# Trial notes: antibody Fv mutations against a DUF1902 domain-containing protein

Target, DUF1902 domain-containing protein from Alphaproteobacteria: MTREKSSSFTVTATWDAEAGVFTSQSDVPGLHVEAATFDEFVDLVRDLAPEMIADNRPDLKGPFSIHIEARRDLVLPAA

Starting antibody Fv, heavy chain (HC) then light chain (LC), each numbered sequentially along the chain shown: VH: DVQLQQSGAELVRPGASVKLSCKASGYKVKYVTNHWVKQTPVHGLEWIGAILMNSGVAAYSQKFKGKATKTADKSSSTAYMELRSLTSEDSAVYYCTILLMWQPGFGYWGQGTLVTVSS VL: DIVMTQSPKSMSMSVGERVTLSCKASENVNNLLSWYQQKPEQSPKLLIYGATNRYTGVPDRFTGSGSATDFTLTLSSVQAEDLADYYCGQHKAMRATFGAGTKLELK

This is the structural model for those sequences.
């Protein structure tokens, strides 16, 4: 394990069934991701978060940890 | 430098269809959701629908389901919106705009396309 | 769809007066609320995004506030160039909706 204390961020991908996309809620400043699949969502977060943090929180030093989670309810019919 | 260029004004007859275009430059389509907005003096700005430019997934306002169809050509960075079964109530200025995933707000707008439906 | 309700519908002001515009959402939109200015024969222009952040080039007399369902745009001192229509719009989940607008006029 690194001895460096890093800033930690959480990005939640919430499925919107009406729109058919995952949308983000996060503490990464300025990040707003919309994607059709969770894999695409993760890819976009990886692409965007480093620059967003550097631009909007230059007081923070890396390395950064980003926790990505998804939420999607499933309702099963009775057997 | 982000720019949105919309197709030119349309004069069409009731019952026809029209396909509007919005060509974007200055960003990668991977990070873009394209949106269309109708404007009339009576209703102001009305959101029509959106499309994820990279995947082609579209969402529509309930009011415009069945009226509008959105498509995207990501190789040319162009979004399209087809309006079908036109009536005089479809006469409006139609704007395209985008959301960039690093800026949550409609910061860039096309110049607008006037559609006039006359009998 | 999320309904955005703006008030007032119109307002007449003198230069230098303080203006407050209201925007209410029918459900929680977090901070994904923006304010737009539109002058005649022009496209809308973004003023405020994320409920409170001024867009590039927007004068500091424009202040956005609020969260969740209740949002306010304040002009601390109206200038002649601020005469326009003002719209709020949410874009919480790929979907967006706009308020009906507020027309700001000079006396």
């Amino acid at each position: 394990m690194t001895r460096e204390k890093s800033s930690s961020f959480t990005v939640t991908a919430t499925w919107d069934a009406e729109a058919g996309v995952f949308t983000s809620q996060s503490d990464v400043p300025g990040l707003h991701v919309e994607a059709a699949t969770f894999d695409e969502f993760v890819d976009l977060v990886r692409d965007l978060a480093p620059e967003m943090i550097a631009d909007n929180r230059p007081d923070l030093k890396g390395p950064f940890s980003i926790h990505i989670e998804a939420r999607r309810d499933l309702v099963l019919p009775a057997a | 430098d982000v720019q949105l260029q919309q197709s030119g004004a349309e004069l069409v007859r009731p019952g026809a269809s029209v396909k509007l275009s919005c060509k974007a430059s200055g960003y990668k389509v991977k990070y873009v959701t394209n949106h269309w907005v109708k404007q009339t003096p009576v209703h102001g700005l009305e959101w029509i629908g959106a499309i994820l430019m990279n995947s082609g997934v579209a969402a529509y306002s309930q009011k415009f389901k069945g009226k509008a169809t959105k498509t995207a050509d990501k190789s040319s960075s162009t979004a399209y919106m087809e309006l079908r079964s036109l009536t005089s109530e479809d006469s409006a200025v139609y704007y395209c705009t985008i959301l960039l995933m690093w800026q949550p707000g409609f910061g860039y707008w096309g110049q607008g396309t006037l559609v006039t439906v006359s009998s | 769809d999320i309904v955005m309700t703006q008030s007032p519908k119109s307002m007449s002001m003198s230069v230098g007066e303080r203006v407050t515009l209201s925007c209410k959402a029918s459900e929680n939109v977090n901070n994904l609320l923006s304010w737009y200015q539109q002058k005649p024969e022009q496209s809308p222009k973004l003023l405020i995004y994320g409920a409170t952040n001024r867009y590039t080039g927007v004068p500091d007399r424009f202040t956005g506030s609020g969260s969740a369902t209740d949002f306010t745009l304040t002009l601390s001192s109206v200038q002649a160039e601020d005469l326009a229509d003002y719209y709020c719009g949410q874009h919480k989940a790929m979907r967006a909706t706009f308020g009906a607008g507020t027309k700001l006029e000079l006396k």

Every structure and every outcome below was computed, and no experiment has checked any of them.

## Trial 1: HC Y31R

The first mutation replaced tyrosine with arginine at HC position 31, in CDR-H1. In the parent (the best design so far, here the starting one), Y31 lay against target residues L44, D47 and L48 and made an H-bond to D47.

Y31R was predicted to impair binding by a wide margin, and the parent was kept. The model gave no placement of R31 reliable enough to read contacts from. A likely reason is that arginine, though its charge could suit D47, lacks the aromatic ring that covered the two target leucines.

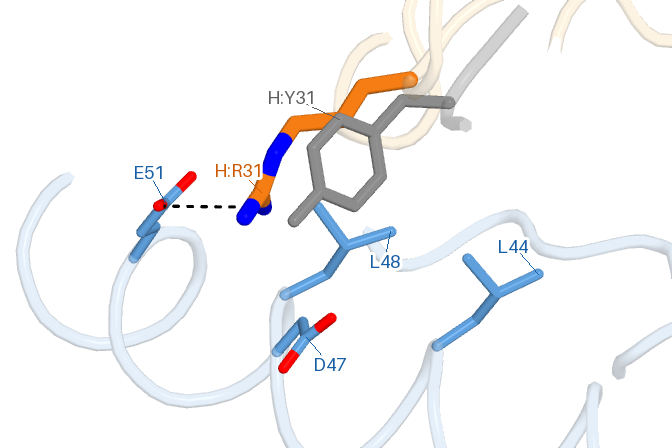
Close-up of HC Y31R, with the old side chain in gray, the new one in orange and target residues L44, D47, L48 and E51 in blue. Dashes in these pictures mark polar contacts in a single prediction; the discussion ignores those that don't recur across predictions.

## Trial 2: HC K30Y

The next mutation was one residue earlier in CDR-H1, exchanging lysine for tyrosine. In the parent, K30 formed a salt bridge with target D47 and rested on target L44.

K30Y came out far behind in the prediction, so K30 stayed. Again the new side chain had no dependable modelled position. Tyrosine carries no positive charge to pair with D47, which may have contributed, but without a trusted pose the contacts cannot settle the matter.

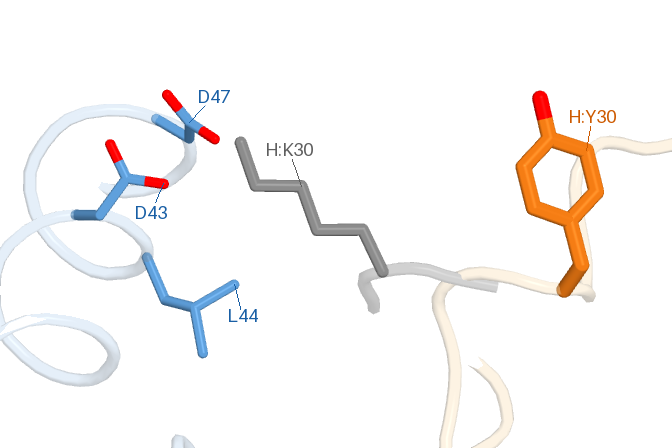
Close-up of HC K30Y, the variant laid onto the earlier design's pose, with target residues D43, L44 and D47.

## Trial 3: HC N54H

This trial moved to CDR-H2 and changed asparagine 54 to histidine. The parent's N54 sat at the edge of the interface, with only marginal contact to target E40.

The prediction put N54H about level with the parent, which was retained. H54 held no lasting contact with the target. A side chain that contributed so little before the change probably had little to lose.

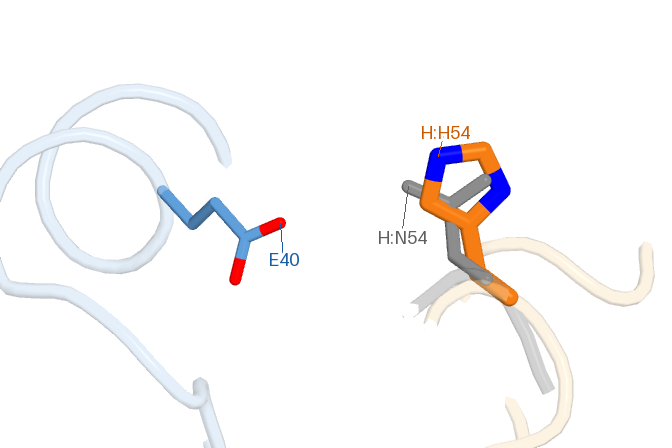
Close-up of HC N54H, with target residue E40.

## Trial 4: HC L52V

Also in CDR-H2, leucine 52 became valine, a smaller hydrophobic residue. In the parent, L52 was packed against target E34 and A35.

Despite the modest change, L52V was predicted to impair binding severely, and L52 remained in the parent. The pose of V52 was too uncertain to give contacts. Valine's shorter side chain may fill less of the space beside E34 and A35, though that alone does not obviously account for so large a drop.

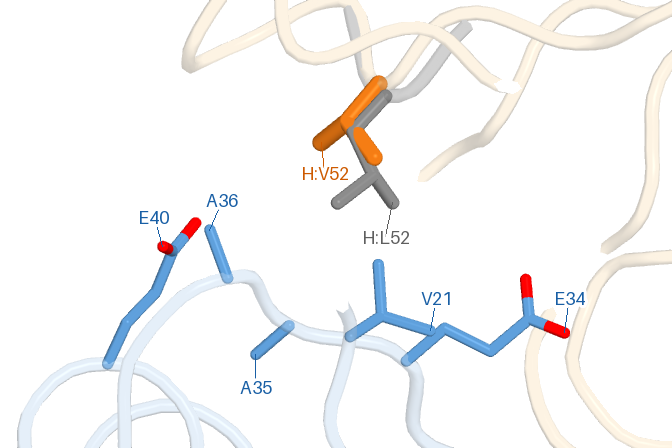
Close-up of HC L52V, the variant laid onto the earlier design's pose, with target residues V21, E34, A35, A36 and E40.

## Trial 5: HC M101G

Here the mutation was in CDR-H3, where methionine 101 was replaced by glycine. M101 reached much of the site: its side chain lay against target H32, V33, E34, L44 and L48, while its backbone H-bonded with the backbone of H32.

M101G came out behind in the prediction, and the parent was unchanged. No contacts could be assigned confidently to G101. Glycine has no side chain to cover the hydrophobic target residues, which is a plausible cause of the loss.

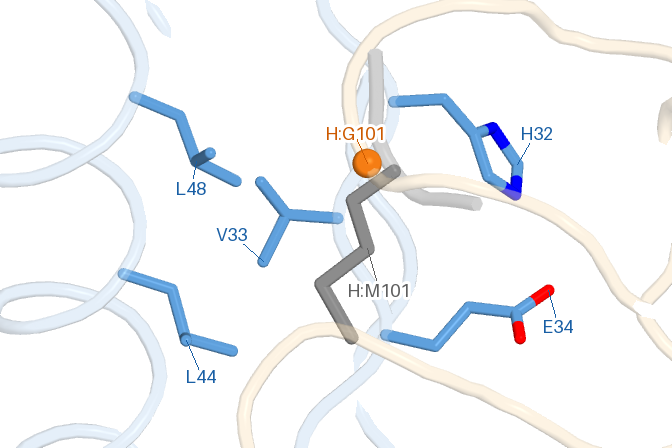
Close-up of HC M101G, with target residues H32, V33, E34, L44 and L48.

## Trial 6: HC M101L

The same position was then given leucine, which is hydrophobic and much closer to methionine in size. The parent's M101 still made the broad set of contacts described in the previous trial.

M101L was predicted to impair binding strongly, a larger drop than the one for glycine, and M101 was kept. L101 had no reliable placement either. Hydrophobicity alone was evidently not enough here, and the available contacts do not explain why leucine ranked so low.

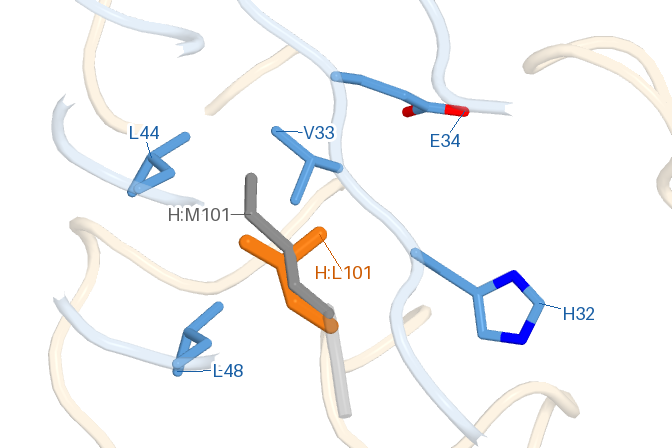
Close-up of HC M101L, with target residues H32, V33, E34, L44 and L48.

## Trial 7: LC L32P

Attention turned to the light chain, where leucine 32 in CDR-L1 was changed to proline. In the parent, LC L32 was in contact with target H32.

L32P was predicted to improve binding, and it was carried forward into a new parent. The contacts would not have suggested this: P32 had no stable contact with the target, and two contacts elsewhere disappeared, HC K30 against L44 and LC M94 against E34. The cause is therefore open. The result does suggest that LC L32's contact with H32 was dispensable.

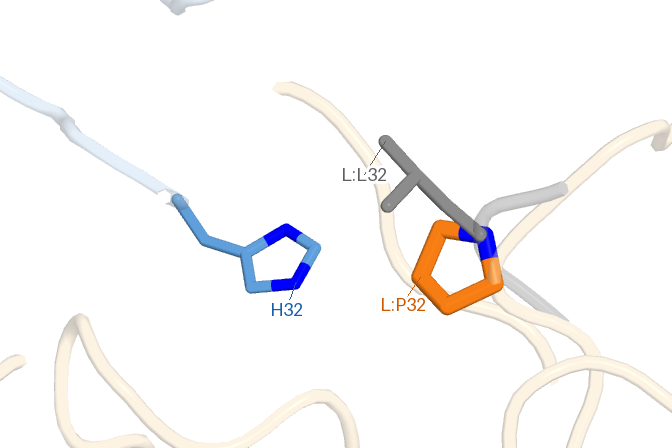
Close-up of LC L32P, with target residue H32.

## Trial 8: HC Y31R

Y31R was now tried again, this time in the parent carrying LC P32. HC Y31 had kept its place against target L44, D47 and L48, along with its H-bond to D47.

The mutation again came out far behind in the prediction, leaving the parent as it was. As before, R31 had no trustworthy pose. The repeat fits the earlier inference that a positive charge does not replace the aromatic ring over L44 and L48.

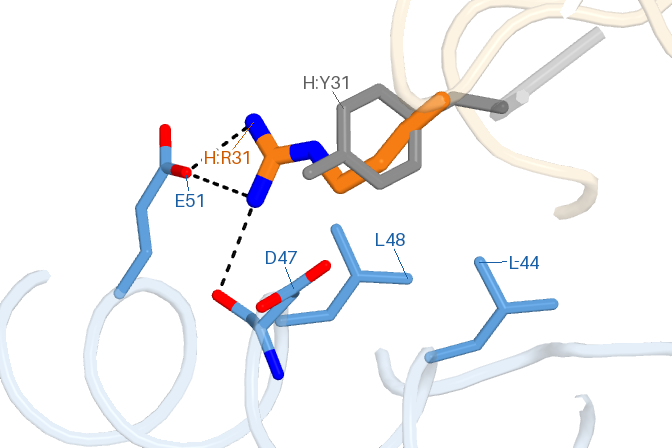
Close-up of HC Y31R in the later parent, with target residues L44, D47, L48 and E51.

## Trial 9: LC A93K

In CDR-L3, alanine 93 was replaced by lysine, a long, positively charged residue. The parent's A93 was a small side chain in contact with target D16.

A93K was predicted to impair binding, so alanine was retained. K93 now lay against target T23 rather than D16. Two contacts appeared elsewhere, HC V57 against V21 and LC M94 against E34, yet they did not bring the design level with its parent. Lysine's charge might have been expected to suit D16, but no salt bridge was modelled; its bulk may be a poor fit where alanine sat.

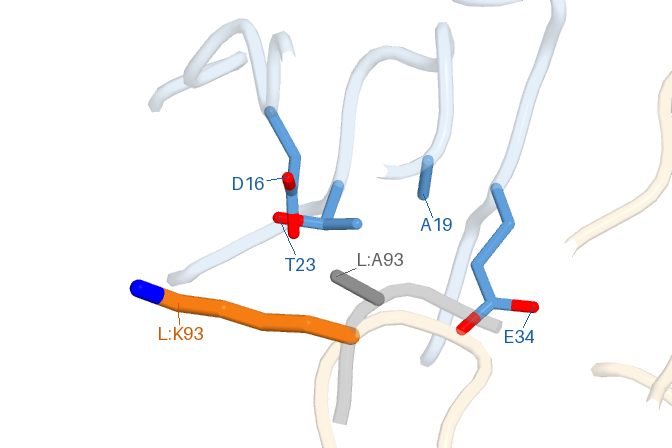
Close-up of LC A93K, with target residues D16, A19, T23 and E34.

## Trial 10: HC L99F

This mutation returned to CDR-H3 and changed leucine 99 to phenylalanine. In the parent, L99 had no lasting contact with the target.

L99F came out ahead in the prediction and joined LC P32 in the new parent. F99 lay against target H32 and E34, and LC H91 gained an H-bond to E34. The larger aromatic side chain probably helped by reaching a surface that leucine had left uncovered.

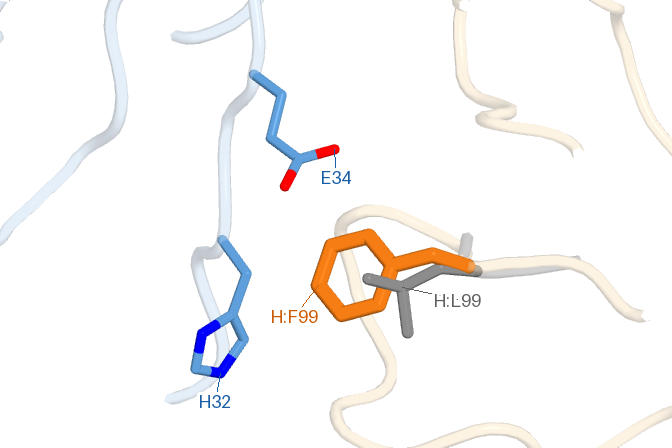
Close-up of HC L99F, with target residues H32 and E34.

## Trial 11: HC A59N

In CDR-H2, alanine 59 became asparagine. A59 had touched target A19 in the starting design, but in the current parent it no longer held a steady contact.

The prediction favored A59N, which was carried forward with LC P32 and HC F99. The side chain of N59 made an H-bond to the backbone of target A19 and also packed against that residue. A polar side chain able to H-bond, in place of a small nonpolar one, is the likely source of the gain.

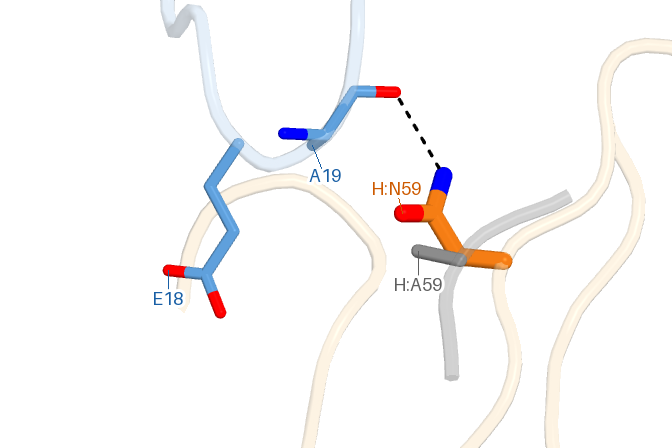
Close-up of HC A59N, with target residues E18 and A19.

## Trial 12: HC N54Y

Position 54 in CDR-H2 was tested again, now with tyrosine, a large aromatic residue. In this parent too, N54 only grazed target E40.

N54Y was predicted to bind about as well as the parent, and N54 stayed. Y54 found no steady contact of its own. Nearby, HC K30 gained a salt bridge with target D43 and contact with L44, but these brought no clear overall benefit. Neither histidine nor tyrosine gained a hold from position 54, which suggests that it lies too far to the side to matter much.

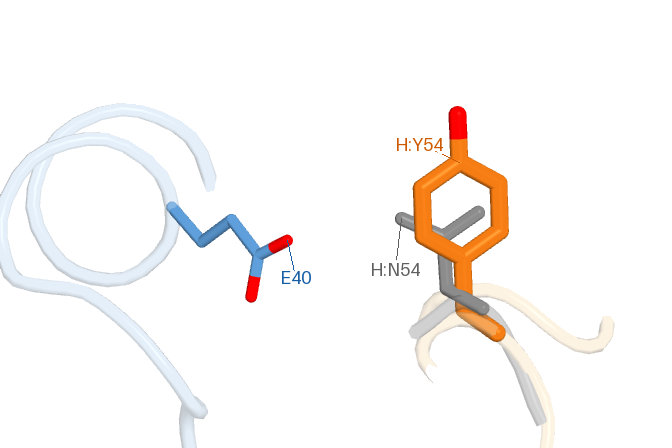
Close-up of HC N54Y, with target residue E40.

## Trial 13: HC K30Y

K30Y was repeated in a parent that now carried LC P32, HC F99 and HC N59. In this background, HC K30 formed a salt bridge with target D47 but no longer rested on L44.

This time the mutation came out roughly even with the parent, which was kept. Y30 packed against L44, while the salt bridge was gone and neighboring HC Y31 lost its H-bond to D47. Hydrophobic contact with L44 may have offset the lost polar contacts. Losing the lysine charge therefore cannot by itself explain the large drop seen earlier, and the trials do not show which of the accumulated mutations altered the result.

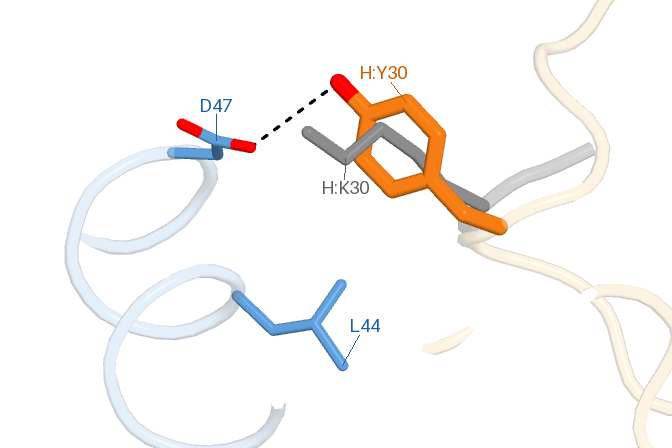
Close-up of HC K30Y in the later parent, with target residues L44 and D47.

## Trial 14: HC F99Y

Phenylalanine 99 in CDR-H3 was changed to tyrosine, which keeps the ring and adds a hydroxyl group. The parent's F99 packed against target H32 and E34.

The prediction showed no real difference, and F99 was retained. Y99 kept both contacts and added an H-bond from its side chain to the backbone of H32. The shared aromatic ring probably does most of the work here, with the added polar group making little net difference.

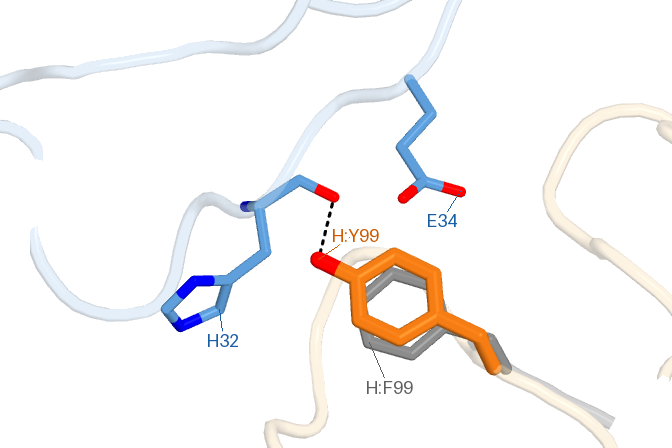
Close-up of HC F99Y, with target residues H32 and E34.

## Trial 15: HC M101T

Position 101 in CDR-H3 was tested with threonine, which is shorter and more polar than methionine. M101 still lay against target H32, V33, E34, L44 and L48, and its backbone still H-bonded with that of H32.

M101T was predicted to impair binding, and the parent stood. T101 preserved the backbone H-bond but packed only against H32. HC L52 and HC F99 also lost their contacts with E34. The smaller side chain probably could not span the surface methionine had covered, so the backbone H-bond alone was not sufficient.

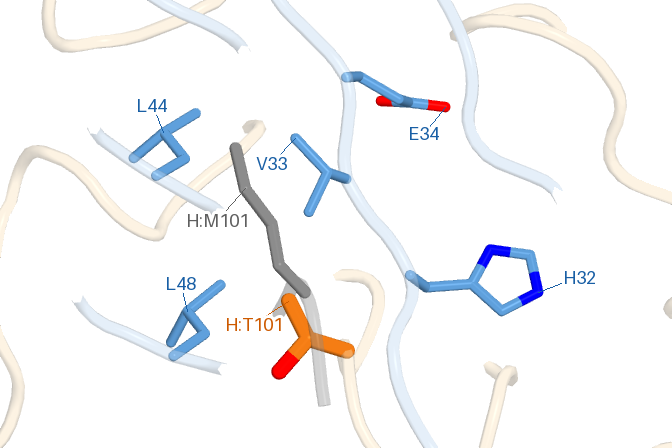
Close-up of HC M101T, with target residues H32, V33, E34, L44 and L48.

## Trial 16: HC Y31P

Finally, tyrosine 31 in CDR-H1 was replaced by proline, which is smaller and not aromatic. The parent's Y31 packed against target L44, D47 and L48 and H-bonded to D47.

Y31P came out far behind in the prediction, and Y31 was kept. P31 had no steady contact with the target. Losses spread further: HC K30 lost its salt bridge with D47, HC F99 its contact with E34, and HC M101 its contact with V33. Like arginine, proline cannot supply the aromatic contact or the H-bond that tyrosine provided.

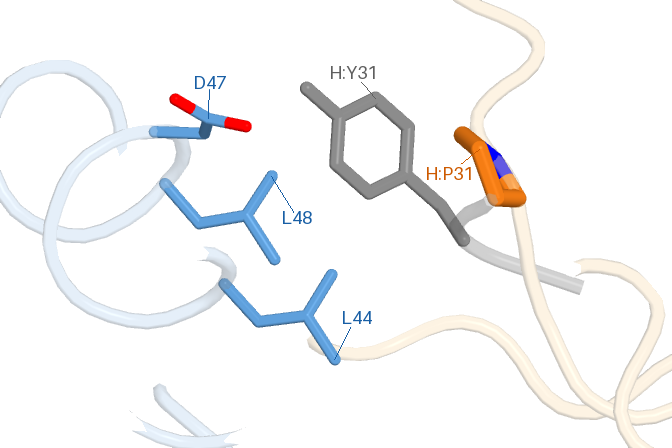
Close-up of HC Y31P, with target residues L44, D47 and L48.

## The final design: LC L32P + HC L99F + HC A59N

The best design combined these three mutations and was predicted to bind far better than the start, through an interface modelled with moderate confidence.

Final antibody Fv, HC then LC: VH: DVQLQQSGAELVRPGASVKLSCKASGYKVKYVTNHWVKQTPVHGLEWIGAILMNSGVANYSQKFKGKATKTADKSSSTAYMELRSLTSEDSAVYYCTIFLMWQPGFGYWGQGTLVTVSS VL: DIVMTQSPKSMSMSVGERVTLSCKASENVNNPLSWYQQKPEQSPKLLIYGATNRYTGVPDRFTGSGSATDFTLTLSSVQAEDLADYYCGQHKAMRATFGAGTKLELK

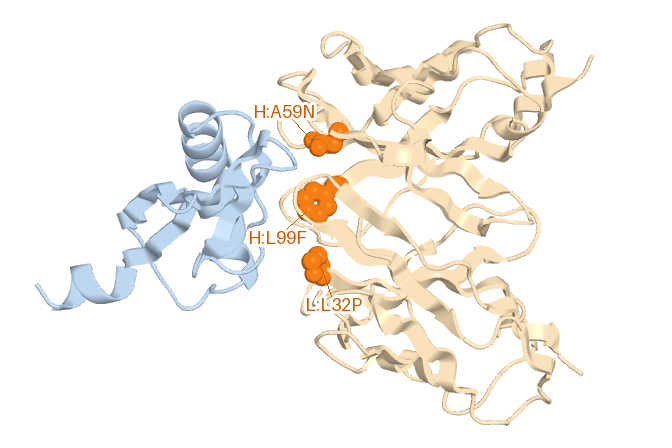
The whole final complex, with the target in pale blue, the binder in pale orange and the side chains that differ from the start as orange spheres.

## What this target wants from a binder

The predictions favor a heavy chain that covers the target's hydrophobic helix residues L44 and L48 while also meeting the strand around E34. HC 31 should be an aromatic residue that can H-bond, as tyrosine does beside D47; arginine and proline both fared very badly. HC 101 favors methionine. Glycine, threonine and leucine were all predicted to be worse, so neither a backbone H-bond nor general hydrophobicity is enough there. HC 52 favors leucine over the shorter valine.

At HC 99, an aromatic side chain beside H32 and E34 is favored, with phenylalanine and tyrosine about equal. At HC 59, asparagine is favored over alanine, probably because it can H-bond to the backbone of A19. HC 30 is less certain: lysine can pair with the acidic D47, but the cost of replacing it with tyrosine depended on the rest of the design. HC 54 appears to matter little.

On the light chain, position 93 favors small alanine over lysine, even with acidic D16 nearby. Proline at LC 32 is favored over leucine for reasons the contacts do not reveal. LC R95 forms a modelled salt bridge with E18, and HC W102 packs on L48 and M52; both look useful, but neither was varied. LC D1 lies near E18 with the same negative charge, a pairing better avoided in principle, though it too was left untested.

The main things to avoid are losing the aromatic ring at HC 31, trimming the side chains at HC 52 or HC 101, and assuming that an added charge will help wherever the target is acidic.